Side-chain substitutions in a nanobody against a Weissella DUF4355 protein

The starting design is a 123-residue nanobody modelled against a largely helical surface of a DUF4355 domain-containing protein from Weissella.

Target sequence: MAEVVEDQEQVTDAADNDATPETGNNEKTFTRSELSKMMAAEKAKWENEKQAEVENARNEAERLAKLSKDERSAEMAKKRESELAERERKVQRSELLIETRAQLTSSGLPSEFAEMVMSDDAEQIKNNIKATKTAFDEAVEREVNKRLLQKTPKNGGASGTAMTKADILAIKDTKKRQQAIAEHIDLFGRN

Starting sequence: EVQLVESGGGLVQPGRSLTLSCAASGFDIEDYIAGWYRQAPGKQRELVAAIIADLGLYADSVKGRFTISRDNAKNSIYLQMNSLRPEDTALYYCAIWVLGDVGGGLGFGYIYWGQGTQVTVSS

Backbone model:
């Protein structure tokens, strides 16, 4: 058997193996003619199996290449659709934000609250504005009632006219304006 | 003396929580609309949360993570910040809106805010 001779070349360099080399000797001997026929048959089987493996590998490679191309095309289309949906969503949100600011302003609410009442749904935005307006009107009514119940005249005499609300609002430096509001907070109706 | 004093800032890891406090003195904070601004380095100051009566309002970036509250007995407002992210890193300001004449009527058109407290979210 020719392969028994090749098995003596053994895996000597690839592994650190002290495993006892045990060989299952095949003691059947063949004539030269018999061995030649067996080798030819093995070669023919090996060639058929190798050709089948090559054909299968080629068919698989062609299939994967086609699938990869189809998947790439589908992925690009999905990416384009996602990008278009995102742009449309941004435009719709910007339009809703503009309308929300207008509704807040017409209701006497600070327009800077617009982003705080925003949502994905226009009906929800409308409900948020209603809730905010109700809370705002309650706060205004409470402050008006405090002013109507004041027992002392609000006028501060001659010194009370040194700085007006208009003077404070005209201050361009935000830090100085905020300090002036704090120093004159009673001008804003606090009792 | 009229003051807003913020506290509770600090350095925290992502995913952790902080509670900011704002104590008002010289006025009753319940008489005003109150809220929290923040300003990150190189960015404009932005409104993060506001409280009007018992209604809390939040910026989209913090909805579900931040909660504003008011304690009138302590004359204070609070910002509970959960699930903190690096982009929450900013100087946080307590603010009030003051009632006054705003073109033809009364409105909360004036703002006062304090010195701020630093929040840093980093690994």
């Amino acid at each position: 058997m020719a392969e028994v001779v090749e098995d003596q070349e053994q895996v000597t360099d690839a592994a650190d193996n002290d495993a006892t080399p045990e060989t299952g000797n095949n003691e059947k001997t063949f004539t030269r003619s018999e061995l030649s026929k067996m080798m030819a048959a093995e070669k023919a089987k090996w060639e058929n199996e190798k050709q089948a493996e090559v054909e299968n590998a080629r068919n698989e490679a062609e299939r994967l290449a086609k699938l990869s191309k189809d998947e790439r095309s589908a992925e690009m289309a999905k990416k384009r659709e996602s990008e278009l949906a995102e742009r449309e969503r941004k435009v719709q949100r910007s339009e809703l934000l503009i309308e929300t600011r207008a509704q807040l302003t017409s209701s006497g609410l600070p327009s800077e609250f617009a982003e705080m009442v925003m949502s994905d749904d226009a009906e929800q935005i409308k409900n948020n504005i209603k809730a905010t307006k109700t809370a705002f009107d309650e706060a205004v009514e409470r402050e008006v009632n405090k002013r109507l119940l004041q027992k002392t005249p609000k006028n501060g005499g001659a010194s009370g006219t040194a700085m007006t609300k208009a003077d404070i609002l005209a201050i361009k430096d935000t830090k100085k304006r905020q300090q002036a509001i704090a120093e004159h907070i009673d001008l804003f109706g606090r009792n | 003396e009229v003051q807003l004093v913020e506290s509770g800032g600090g350095l925290v890891q992502p995913g952790r929580s902080l509670t900011l406090s704002c104590a008002a003195s010289g006025f009753d904070i319940e008489d005003y609309i109150a809220g929290w601004y923040r300003q990150a380095p190189g960015k404009q100051r932005e409104l993060v949360a506001a409280i009007i009566a018992d209604l809390g309002l939040y910026a989209d970036s913090v909805k579900g993570r931040f909660t504003i509250s008011r304690d009138n007995a302590k004359n204070s407002i609070y910002l509970q910040m959960n699930s903190l992210r690096p982009e929450d890193t900013a100087l946080y300001y307590c603010a009030i809106w003051v009632l006054g004449d705003v073109g033809g009527g009364l409105g909360f058109g004036y703002i006062y805010w304090g010195q701020g407290t630093q929040v840093t979210v980093s690994s």

All structures and binding outcomes described here come from computational prediction, not measurement. Residues are numbered sequentially along each chain, without an antibody scheme.

Binder L47, A50, I52, L57 and W97 gather around target F113, while binder I33 and F108 rest against target F136. Binder D28, D31 and D60 form salt bridges with target R190, K146 and R93, respectively.

The first design combines D28E, L55A and W97L, which greatly reduce predicted binding relative to the start. Originally, D28 pairs with target R190, L55 in CDR2 lies against target A131, T132 and A135, and W97 in CDR3 covers target E112 and F113. The variant cannot be placed reliably. Lost nonpolar surface is a plausible cause, but no single substitution can be blamed.

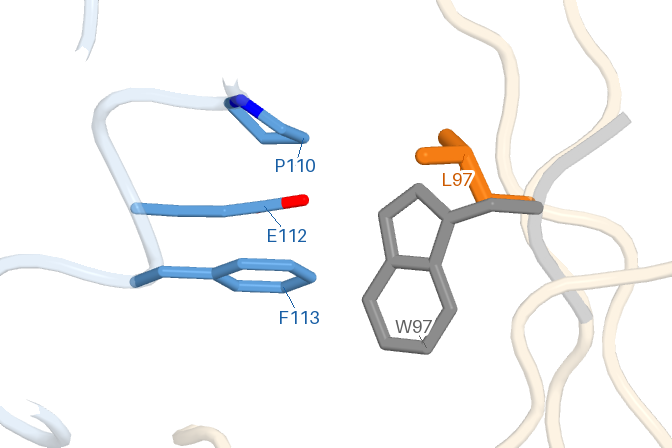
W97L is laid onto the earlier pose near target P110, E112 and F113, with the old side chain gray, the new one orange and target residues blue. Throughout, dashed lines are the polar contacts of just the one model drawn; only those that persist from model to model count as bonds in the text.

In the L99F design, predicted recognition of the target is about equal to that of the start, which remains the running best. This CDR3 position trades target E143 for F136, A139 and V140. As the pose shifts, binder F108 gives up target A139 and V140, so the new ring may mostly redistribute contact.

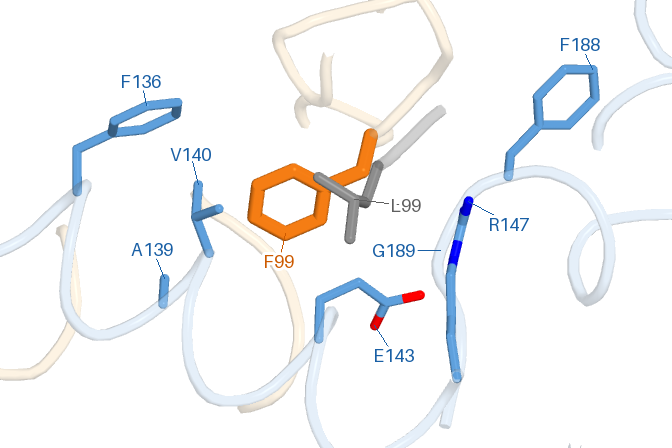
L99F is shown with target F136, A139, V140 and E143.

The D31N design is set against the running best, and its computed binding is superior. This CDR1 residue exchanges a salt bridge with target K146 for contact with R142 and a hydrogen bond to E143, in a shifted pose. A neutral amide probably suits the neighbourhood of that glutamate better than a carboxylate does. D31N is carried forward.

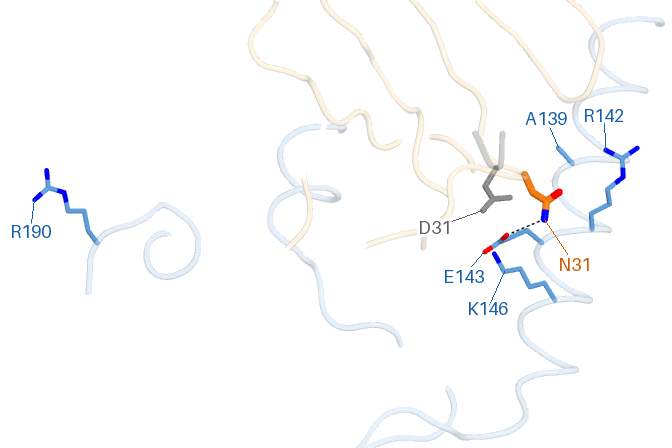
D31N is shown with target R142, E143 and K146.

With W97Y, the modelled association seems to deteriorate. W97 lies against target F113 in the running best, whereas the tyrosine design has no dependable pose. A smaller, more polar ring may cover that phenylalanine less well, and tryptophan stays.

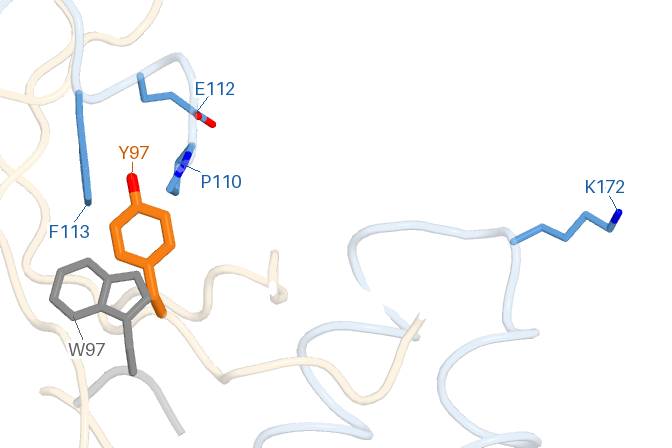
W97Y is shown with target P110, E112 and F113.

The effect of N31W is to reduce predicted binding. Tryptophan still touches target E143 but loses the hydrogen bond and the contact with R142. The binder also moves, bringing its R70 near the like-charged target R142 and breaking a salt bridge that its D28 now makes with target K146. Any of these changes could contribute, and N31 is retained.

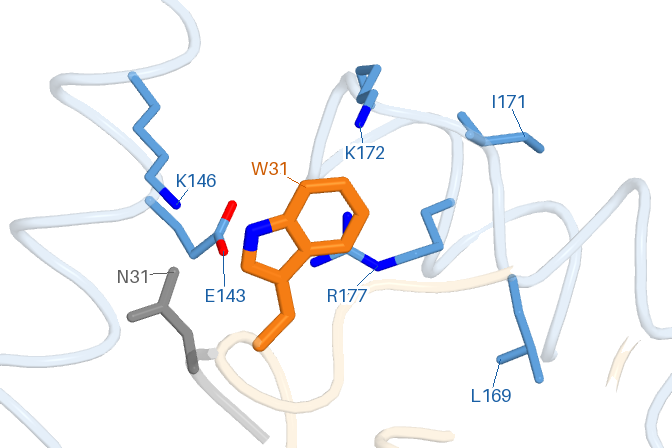
N31W is shown near target E143 and K146, with the old binder laid onto the new pose.

In the D28N design, predicted recognition is poorer than in the running best. The pose shifts, and the asparagine finds no lasting partner to replace target K146. Because the two side chains are similar in size, the charge at this CDR1 position appears to matter, and D28 is kept.

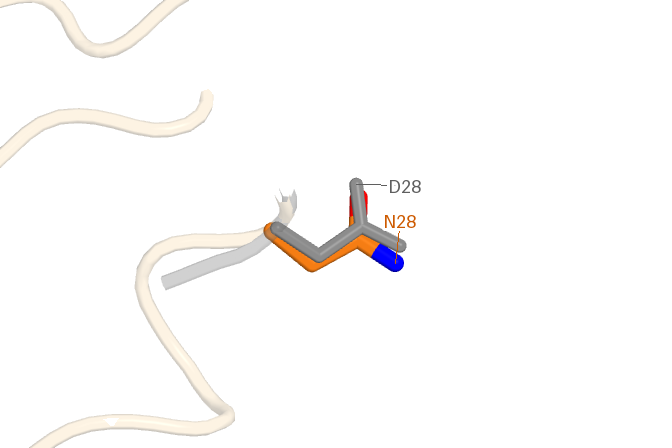
D28N is shown with the old binder laid onto the new pose and no target residue close enough to draw.

When N31D, I52M and L57Y are together set against the running best, computed binding is far inferior, and none is kept. N31D undoes the earlier favourable change beside target E143. In CDR2, I52 had met target F113 and A135, and L57 target F113 and M116. The replacements may fit this nonpolar patch poorly, but there is no reliable pose, and their effects cannot be separated.

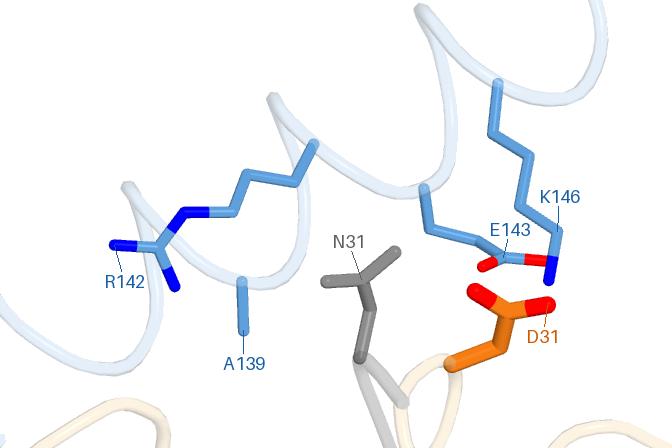
N31D is laid onto the earlier pose near target R142, E143 and K146.

With L57V alone, the modelled association seems to deteriorate sharply. The design cannot be positioned with confidence, but the shorter, β-branched valine plausibly fails to reach target F113 and M116 as leucine does. Nonpolar character alone appears insufficient, and L57 stays.

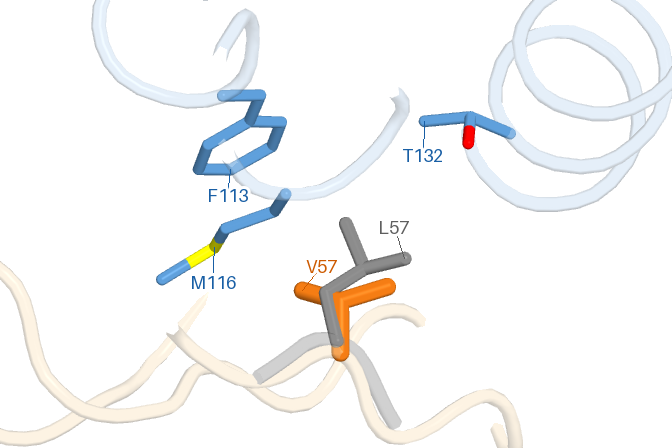
L57V is laid onto the earlier pose near target F113, M116 and T132.

Together, I33V, F108D and Y110D improve predicted binding. In CDR1, V33 meets target F113 where isoleucine had met F136. In CDR3, D108 gives up the phenylalanine's contacts with target F136, A139 and V140, while position 110 has no stable partner before or after. The shifted pose adds a hydrogen bond from binder Y32 to target R147 and a salt bridge from binder D54 to target R142. These may outweigh the lost packing, though no substitution can be credited individually. All three are carried forward.

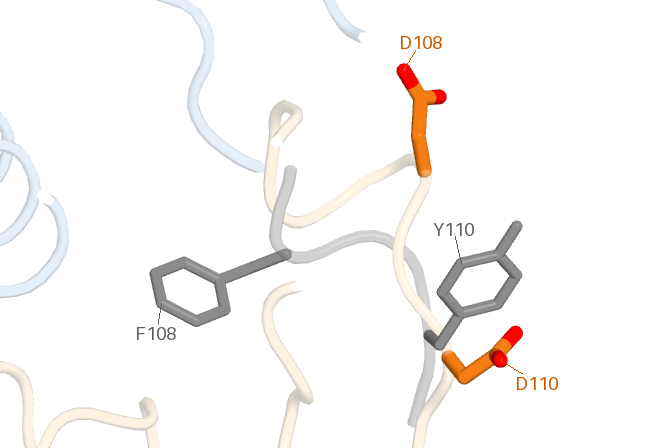
F108D and Y110D are shown with the old binder laid onto the new pose and no target residue close enough to draw.

In the D108L design, predicted recognition is improved over the running best. Where aspartate made no lasting contact, leucine settles against target P110 and F136, a nonpolar surface that probably favours a hydrocarbon side chain. The pose adjusts so that binder L106 reaches target E143 and V144 and binder Y37 leans on target E112, although the Y32 hydrogen bond is lost. D108L is carried forward.

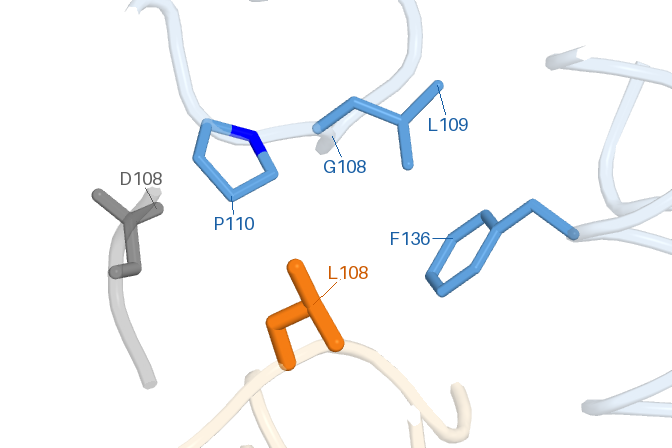
D108L is shown near target P110 and F136, with the old binder laid onto the new pose.

The G107L design is compared with the running best, and its computed binding is far inferior. This CDR3 glycine only grazes target F136, and leucine merely brushes target G108 and F136. Elsewhere, binder E30 and D54 lose their salt bridges to target K146 and R142. The local contacts do not explain so large a loss; the loop may need the flexibility of glycine, which is retained.

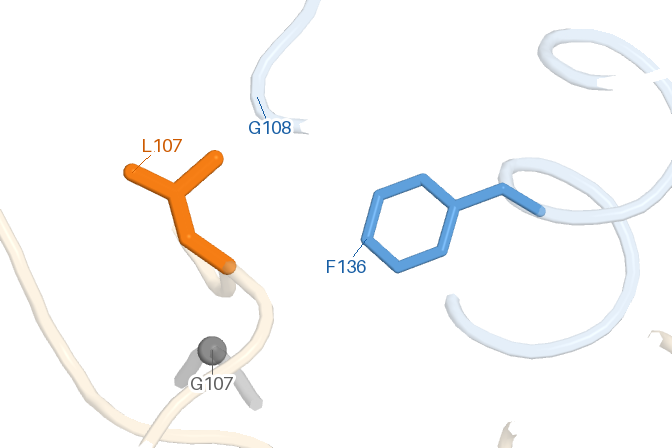
G107L is shown with target G108 and F136.

With L57R, G100T and L108R, the modelled association seems to deteriorate greatly, and the design is set aside. Beforehand, L57 touches target M116, L108 touches target P110 and F136, and G100 in CDR3 has no regular partner. No trustworthy pose emerges. Charged side chains are probably costly at these nonpolar sites, although G100T may also contribute.

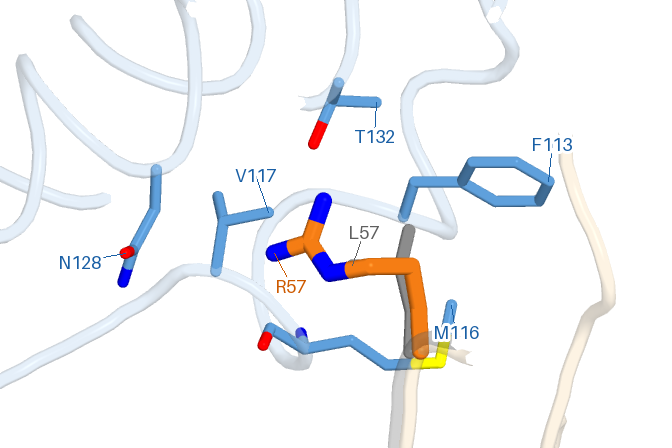
L57R is laid onto the earlier pose near target F113, M116 and V117.

Y32E does essentially nothing to predicted binding and is not adopted. The CDR1 tyrosine only skims target E143 and R147, and glutamate sits near the like charge of E143 without evident penalty, suggesting a peripheral position.

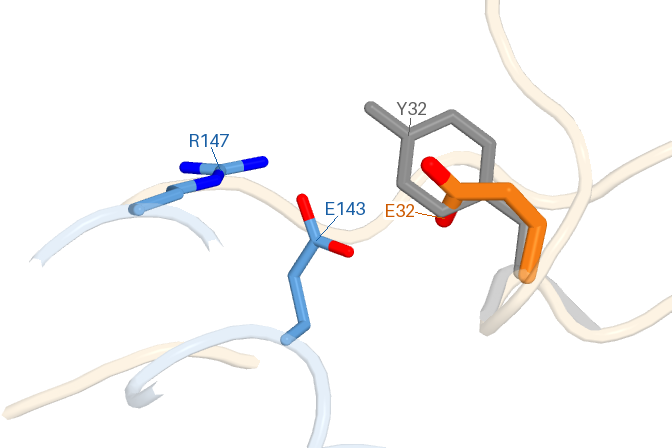
Y32E is shown with target E143 and R147.

In the L99Q design, predicted recognition is poorer than in the running best. Leucine now lies against target F136, V140 and E143, with a backbone hydrogen bond to R147. Glutamine makes only glancing contact, and binder L106 loses its hold on target E143 and V144. Since phenylalanine was tolerated earlier, polarity is the likely problem, and L99 stays.

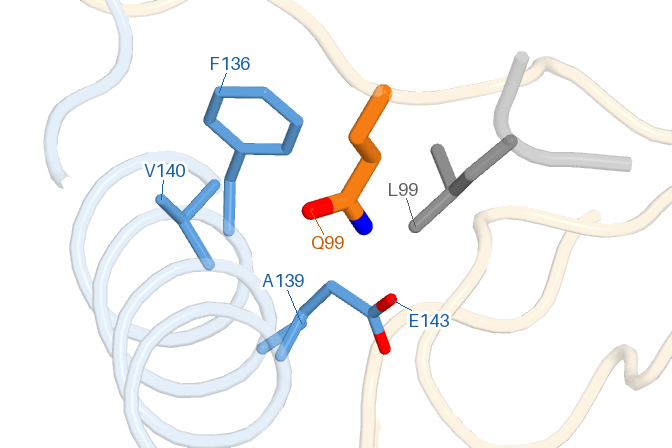
L99Q is shown with target F136, A139, V140 and E143.

The design with Y32W, A53I and Y58I is set against the running best, and its computed binding is practically indistinguishable. W32 gains contact with target A139, V140 and E143. In CDR2, I53 adds target R142 to E138 and A139, while position 58 still scarcely reaches target M116. The shifted pose costs binder E30 its salt bridge and binder N31 its hydrogen bond to target E143, so gains and losses may cancel. None is adopted.

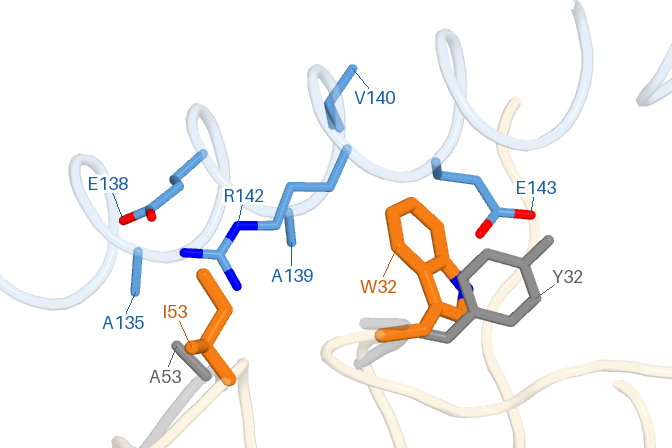
A53I and Y32W are shown near target E138, A139, R142 and E143, with the old binder laid onto the new pose.

The best design overall carries D31N, I33V, F108L and Y110D. It is predicted to bind far better than the start, through a confidently modelled interface.

Final sequence: EVQLVESGGGLVQPGRSLTLSCAASGFDIENYVAGWYRQAPGKQRELVAAIIADLGLYADSVKGRFTISRDNAKNSIYLQMNSLRPEDTALYYCAIWVLGDVGGGLGLGDIYWGQGTQVTVSS

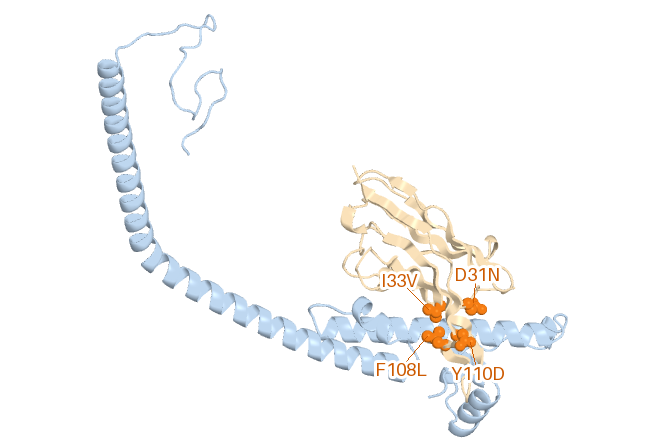
The final complex is shown with the target pale blue, the binder pale orange and the side chains that differ from the start as orange spheres.

The predictions favour a binder that covers target P110, F113, M116, F136 and V140 with well-fitted nonpolar side chains: tryptophan at binder position 97 and leucine at 57, 99 and 108, supported by V33, L47, A50 and I52. Along the charged edge, they favour a neutral amide at binder position 31 beside target E143 and an acid at 28 facing target K146, with binder E30 and D54 supplying further salt bridges. They disfavour smaller side chains at binder positions 57 and 97, polar or charged ones on the nonpolar patch, and bulk at 31 or in place of G107.